User: Which surface of the target, a Roadblock/LAMTOR2 domain-containing protein from Nitrososphaerota, does this 72-residue minibinder cover?

Target sequence: MIMDYDQICKNVLGIDPKVRFAGICDETGETKYGGMREGLTSLLSPQESQKSNLQAVGRWGLRKSLTSKTGRGIYAMTQYEKLTRITIPLDDDHLLVVTTEVDADHRNIINNTLKLIQQ

Starting binder sequence: NELIKIIKKMMKRVKNPSTREVLRQAYDIAKNIDDPDDLIIRLMQLMDQFADNIEALKIAVRLIKFVQKRRQ

Backbone model:
Amino acid sequence: MIMDYDQICKNVLGIDPKVRFAGICDETGETKYGGMREGLTSLLSPQESQKSNLQAVGRWGLRKSLTSKTGRGIYAMTQYEKLTRITIPLDDDHLLVVTTEVDADHRNIINNTLKLIQQ
Amino acid sequence: NELIKIIKKMMKRVKNPSTREVLRQAYDIAKNIDDPDDLIIRLMQLMDQFADNIEALKIAVRLIKFVQKRRQ
């Protein structure tokens, strides 16, 4: 069964109106599926987003080396003054990137996102 | 060994001097470190050093992913 990454991204945007972006990147850092909520403009340029995605992929590689001690990493969250960024590994080759408004209900968004990708 | 072969192949294709320096440093890392967890740590440090160069970041990520797959 191949996961429908486009549908996952659409469903994640549907969890909460404060979700700004739901996209999936690979090892190139380019967003291959999903994207910004219609009508919104990204705070980052395409190149800045790609650099951020590449750094996130690399950092998830480091977390994976700790699995024998901490168990499998599930999500990471970075809170900025203007944005919240959440990353969730989907498989060995794909990373889900979700951005939200800073005042979003992040716990609820994360919990529902995890339920969506576990199906 | 196989990581070194991958790095050498990339070096044949890359012309940009700063990107070639990333490959040279990755080669030194791969030559001197056998432990896959230590390799990943060092490759991540290389990403921090060259954070403004997208091609360097792509190279580091590909090498990290290669090490991860061989570990499994």

Advisor: It covers a mostly helical stretch of the target from Gln47 to Ser65, with loop residues Glu27, Thr28, Asp92 and Asp93 alongside. The binder meets this surface with its third and fourth helices and the loop between them. Every structure and effect on binding described here is computed, not measured.

User: Binder Val61, in the fourth helix, rests against target Glu27, Leu54 and Val57. Is the p.Val61Thr variant predicted to bind less well than the starting design?

Advisor: Yes, far weaker binding is predicted, and the binder has no reliable placement on the target. Threonine is about the size of valine but swaps a methyl for a hydroxyl, which is probably costly to bury against the target's leucine and valine.

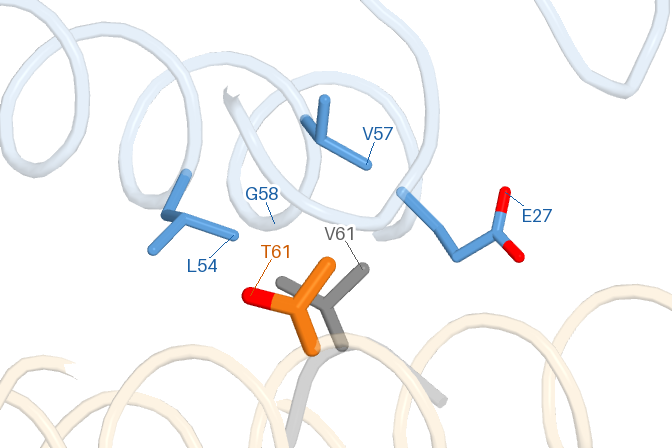
Binder p.Val61Thr near target Glu27, Leu54 and Val57, with the old side chain gray, the new one orange and target residues blue. Only one of the repeated predictions is pictured each time, with dashes for its possible hydrogen bonds; some don't hold up in repeat predictions, and the text doesn't count them.

User: Binder Ile40 touches target Leu62, and binder Met44 lies on target Gly58 and Arg59. Binder Gln68 hydrogen-bonds to the target's Gly61 backbone and touches its Lys64, while binder Lys69 pairs with target Asp93. Does combining p.Ile40Asp, p.Met44Ala, p.Gln68Gly and p.Lys69Ile impair predicted binding?

Advisor: No, predicted binding is left about intact, and the starting design remains the current lead. Binder Asp40 and Ala44 both touch target Leu62, while Gly68 and Ile69 make no lasting contact. New contacts elsewhere, such as binder Ile64 on target Gly61, may offset the losses.

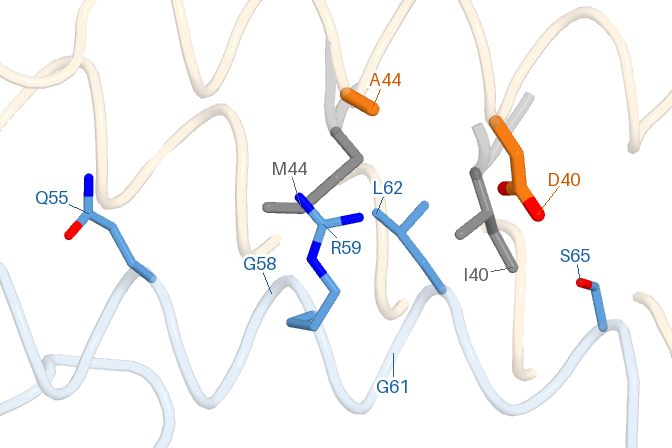
Binder p.Met44Ala and p.Ile40Asp near target Gly58, Arg59 and Leu62.

User: Binder Lys58 lies against target Leu54, as does binder Val61. Explain briefly how p.Lys58Glu with p.Val61Thr changes binding.

Advisor: The pair severely erodes predicted binding, leaving no dependable model of the complex. Thr61 does this on its own, so the result says little about the charge reversal at binder position 58.

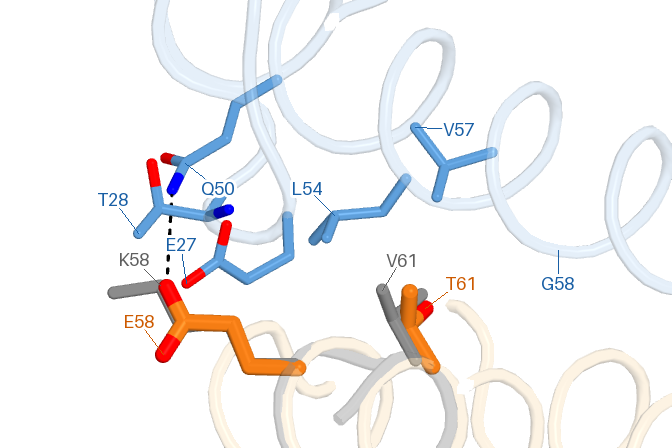
Binder p.Val61Thr and p.Lys58Glu near target Glu27, Thr28, Leu54 and Val57.

User: The next variant combines p.Met44Phe, p.Ile54Tyr, p.Val61Ile and p.Gln72Lys. Binder Ile54 sits against target Gln47, Gln50 and Lys51, binder Met44 and Val61 have the contacts already described, and the terminal Gln72 has no regular partner. Is this favourable or unfavourable for binding?

Advisor: Strongly unfavourable in the prediction, with the binder's position left uncertain. Larger side chains at binder positions 54 and 61 might crowd the interface, but no single substitution can be blamed.

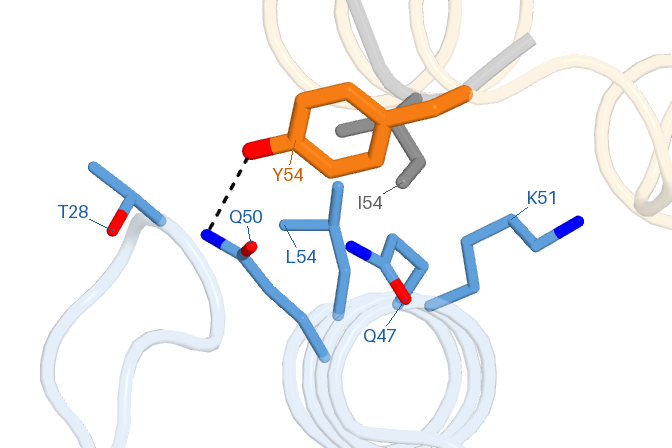
Binder p.Ile54Tyr near target Gln47, Gln50 and Lys51.

User: Binder Asp37, in the third helix, touches target Ser65. Is the p.Asp37Asn variant predicted to be the better binder?

Advisor: Yes, it is predicted better and becomes the current lead. Asn37 hydrogen-bonds to target Ser65, and binder Lys65 gains a salt bridge with target Asp93. A neutral amide can both donate and accept hydrogen bonds, which may suit the serine better than a carboxylate does.

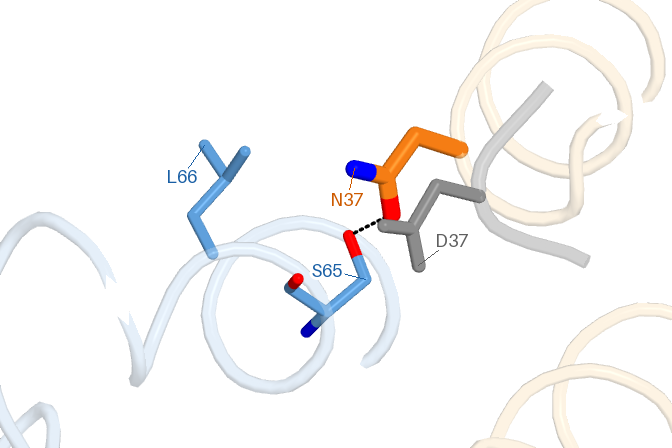
Binder p.Asp37Asn near target Ser65 and Leu66.

User: In this lead, binder Lys58 rests on target Thr28 and Leu54, and binder Ile64 grazes target Gly58 and Gly61. What do p.Lys58Trp and p.Ile64Gln together do to the strength of the modelled complex?

Advisor: They are predicted to weaken it greatly. Trp58 only brushes target Glu27, Thr28 and Leu54, while Gln64 lies on both glycines and hydrogen-bonds to the Gly58 backbone. Binder Asn37 loses its hydrogen bond, and binder Asp52 its salt bridge to target Lys51. Either the bulky ring or the polar amide could be shifting the helices.

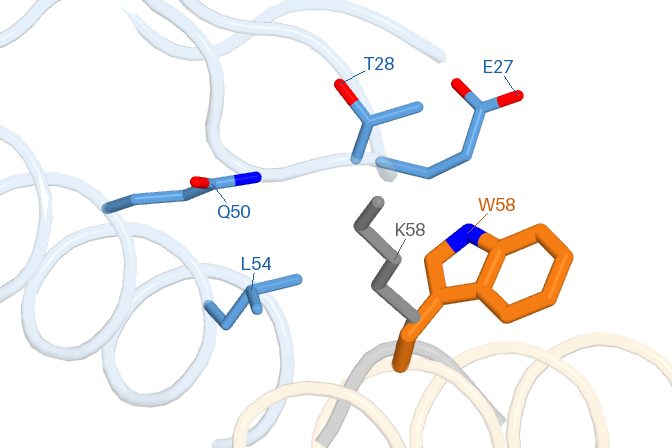
Binder p.Lys58Trp near target Glu27, Thr28 and Leu54.

User: Binder Asp52, in the connecting loop, forms that salt bridge with target Lys51. Would the p.Asp52Gly variant be expected to bind less well than the current lead?

Advisor: Yes, weaker binding is expected. Gly52 makes a backbone hydrogen bond to target Lys51 but cannot pair with its charge, and binder Asn37 again loses its hydrogen bond. The missing carboxylate, perhaps with a floppier loop, is the likely cost.

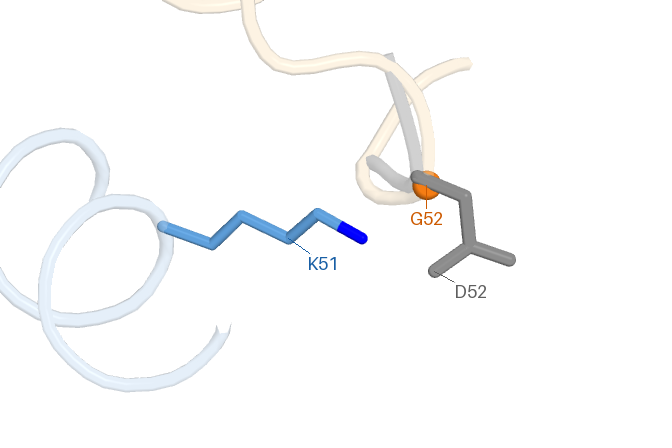
Binder p.Asp52Gly beside target Lys51.

User: Binder Met44 leans on target Arg59 in the current lead. Does p.Met44Phe alone impair predicted binding?

Advisor: No, binding is computed to be about the same, so the lead is unchanged. The ring spreads across target Gly58, Arg59 and Leu62, but binder Asn37 loses its hydrogen bond and binder Met47 leaves target Gln55. Gains and losses may cancel.

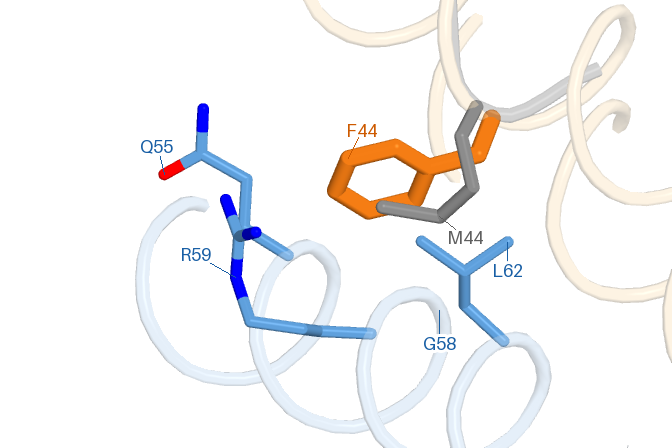
Binder p.Met44Phe near target Gly58, Arg59 and Leu62.

User: Binder Val61 still sits on target Glu27, Leu54 and Val57, and binder Lys69 pairs with target Asp93. How does p.Val61Lys with p.Lys69Glu change binding?

Advisor: It sharply erodes predicted binding, and no convincing bound arrangement emerges. Lys61 would bring a charge into a largely nonpolar patch, and Glu69 would face another acid. Either could contribute.

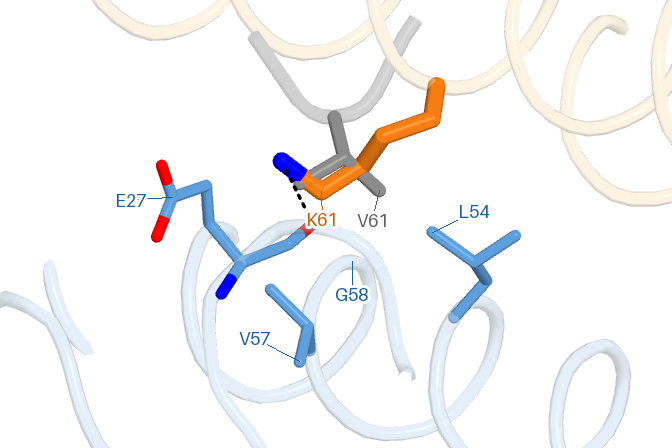
Binder p.Val61Lys near target Glu27, Leu54 and Val57.

User: Binder Asp48 just skims target Gln55. State whether p.Asp48Ala, together with p.Val61Ser in the valine's nonpolar patch, is favourable or unfavourable.

Advisor: It is modelled as highly unfavourable, again without a trustworthy placement. Serine is smaller and more polar than valine, so the threonine result makes it the likelier cause, although Ala48 is not tested separately.

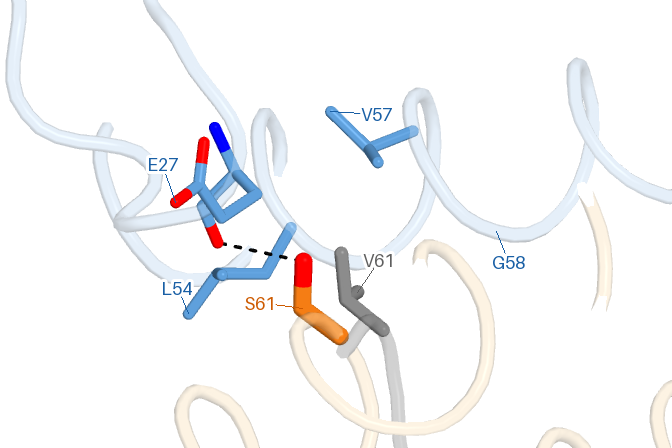
Binder p.Val61Ser near target Glu27, Leu54 and Val57.

User: Binder Arg62, in the fourth helix, has no consistent contact with the target. Is p.Arg62Lys predicted to give the better binder?

Advisor: No, it is predicted comparable and is not carried forward. Lys62 also stays clear of the target, though binder Gln68 picks up contact with target Gly61 and Ser65. Keeping the charge at a position outside the interface probably changes little.

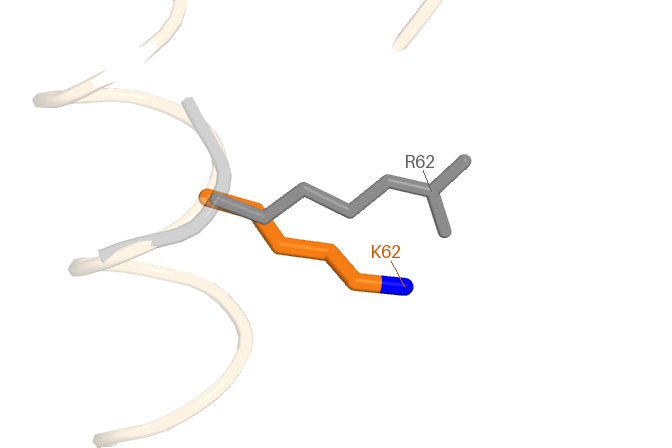
Binder p.Arg62Lys, with no target residue near enough to be drawn.

User: What does p.Val61Gln with p.Lys69Glu do to the complex, given that it replaces the binder's valine on target Leu54 and Val57 and its lysine facing target Asp93?

Advisor: It weakens the modelled complex drastically, and the binder finds no settled position. Glutamine is uncharged but still polar and longer than valine, so it plausibly fits the patch poorly. Its effect cannot be separated from that of Glu69.

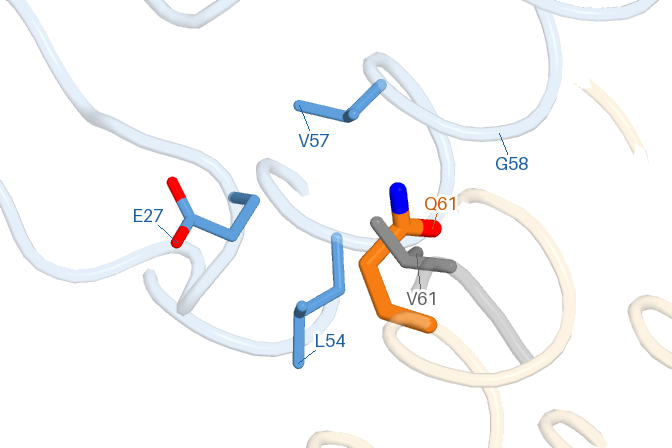
Binder p.Val61Gln near target Glu27, Leu54 and Val57.

User: Binder Ile54 contacts target Gln47, Gln50 and Lys51, and binder Lys58 contacts target Thr28 and Leu54. Is the variant with p.Ile54Gln and p.Lys58Ser predicted to bind less well than the current lead?

Advisor: Yes, much weaker binding is predicted. Gln54 hydrogen-bonds to target Gln50, but Ser58 hardly reaches target Leu54, and binder Lys65 loses its salt bridge to target Asp93. The new hydrogen bond apparently cannot replace the surface that the isoleucine and the lysine's long stem cover.

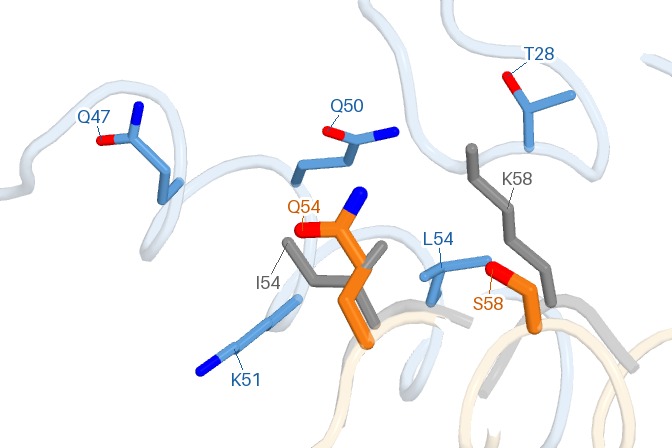
Binder p.Ile54Gln and p.Lys58Ser near target Thr28, Gln50, Lys51 and Leu54.

User: Binder Ile29 and Leu39 make no sustained target contact, while binder Ile40 touches target Leu62 and binder Met44 touches target Arg59. Does combining p.Ile29Ala, p.Leu39Ile, p.Ile40Lys and p.Met44Phe impair predicted binding?

Advisor: No, it improves predicted binding, and all four substitutions enter the current lead. Lys40 hydrogen-bonds to target Ser65 and the Gly61 backbone, Phe44 covers target Gly58, Arg59 and Leu62, and Ala29 and Ile39 stay off the target. Since Phe44 alone looks neutral, the lysine's reach to polar groups is a plausible source of the gain, but no variant isolates it.

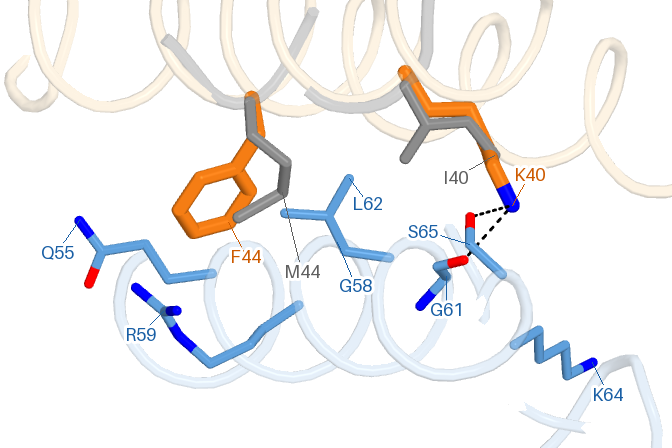
Binder p.Met44Phe and p.Ile40Lys near target Gly58, Arg59, Gly61, Leu62 and Ser65.

User: Binder Ala51, in the loop, lightly touches target Lys51 and Gln55. How does p.Ala51Ser change binding?

Advisor: It leaves predicted binding much as it is, and the lead keeps alanine. Ser51 makes the same glancing contacts, and its hydroxyl seems to find no partner on the target.

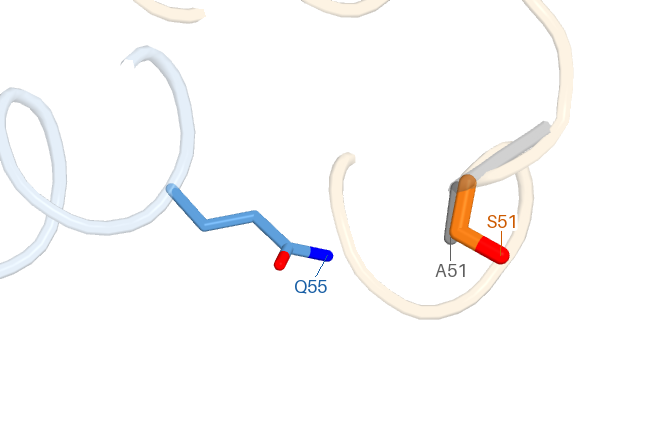
Binder p.Ala51Ser beside target Gln55.

User: In the current lead, binder Asp48 in the third helix has no steady hold on the target. Is p.Asp48Gln favourable or unfavourable?

Advisor: Strongly favourable in the prediction, making this variant the current lead. Gln48 hydrogen-bonds to target Gln55, while binder Met47 gains a backbone hydrogen bond to the same residue and contact with target Gly58. The longer, neutral side chain probably reaches a partner that aspartate cannot, helping the helix settle.

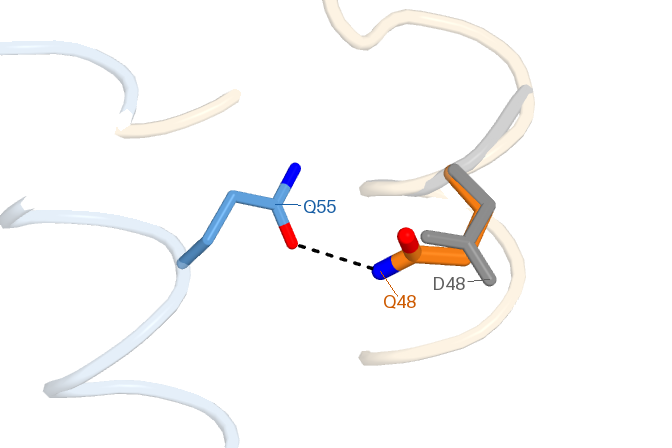
Binder p.Asp48Gln beside target Gln55.

User: Binder Val67 makes no regular target contact, and binder Gln68 rests against target Lys64. Is the variant with p.Val67Ile and p.Gln68Asn predicted to be the better binder?

Advisor: Yes, it is predicted better, and both substitutions are kept. Asn68 still touches target Lys64 and adds a hydrogen bond to the Gly61 backbone, while Ile67 stays off the target. Binder Lys65 trades a hydrogen bond to the target's Asp92 backbone for a salt bridge with its Glu27. The shorter amide may fit more closely, though Ile67 could help indirectly.

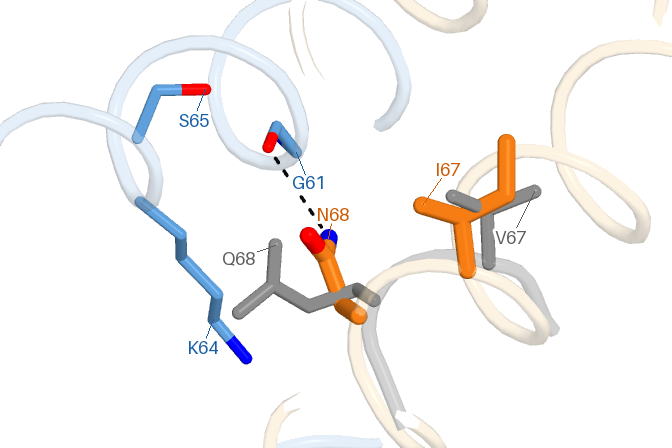
Binder p.Gln68Asn and p.Val67Ile near target Gly61, Lys64 and Ser65.

User: Which design comes out best overall?

Advisor: That last variant, which has a confidently modelled interface and is predicted to bind far better than the start. It carries p.Ile29Ala, p.Asp37Asn, p.Leu39Ile, p.Ile40Lys, p.Met44Phe, p.Asp48Gln, p.Val67Ile and p.Gln68Asn.

Final binder sequence: NELIKIIKKMMKRVKNPSTREVLRQAYDAAKNIDDPNDIKIRLFQLMQQFADNIEALKIAVRLIKFINKRRQ

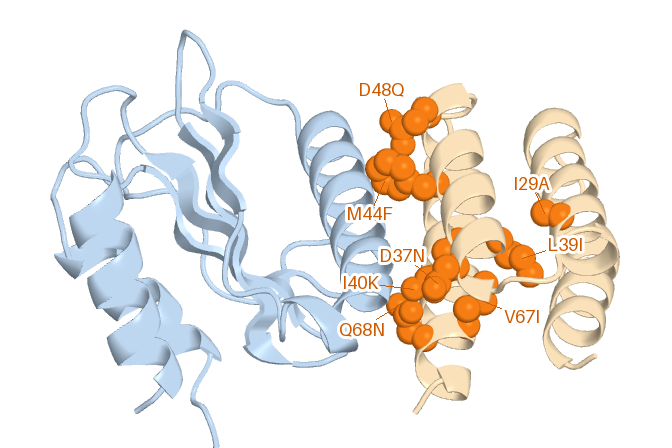
The whole final complex, with the target pale blue, the binder pale orange and side chains that differ from the start as orange spheres.

User: What does this target want from a binder?

Advisor: The predictions favour a nonpolar core along the binder's fourth helix. Val61 sits on target Leu54 and Val57, supported by binder Ile54, Leu57 and the stem of Lys58. On the third helix, either methionine or phenylalanine at position 44 serves against target Arg59.

Around that core they favour polar side chains that reach a partner. The clearest gains come from neutral amides, binder Gln48 for target Gln55 and binder Asn37 for target Ser65. Binder Lys40 and Asn68, both bonding to the target's Gly61 backbone, have support only in combinations. Charges are best matched, with binder Asp52 facing target Lys51 and binder Lys65 facing target Glu27 and Asp93.

The predictions argue against removing the acid at binder position 52 and, above all, against polar residues at 61. Changes at binder positions 54, 58 and 64 and an acid at 69 also warrant caution, though they appear only alongside other substitutions.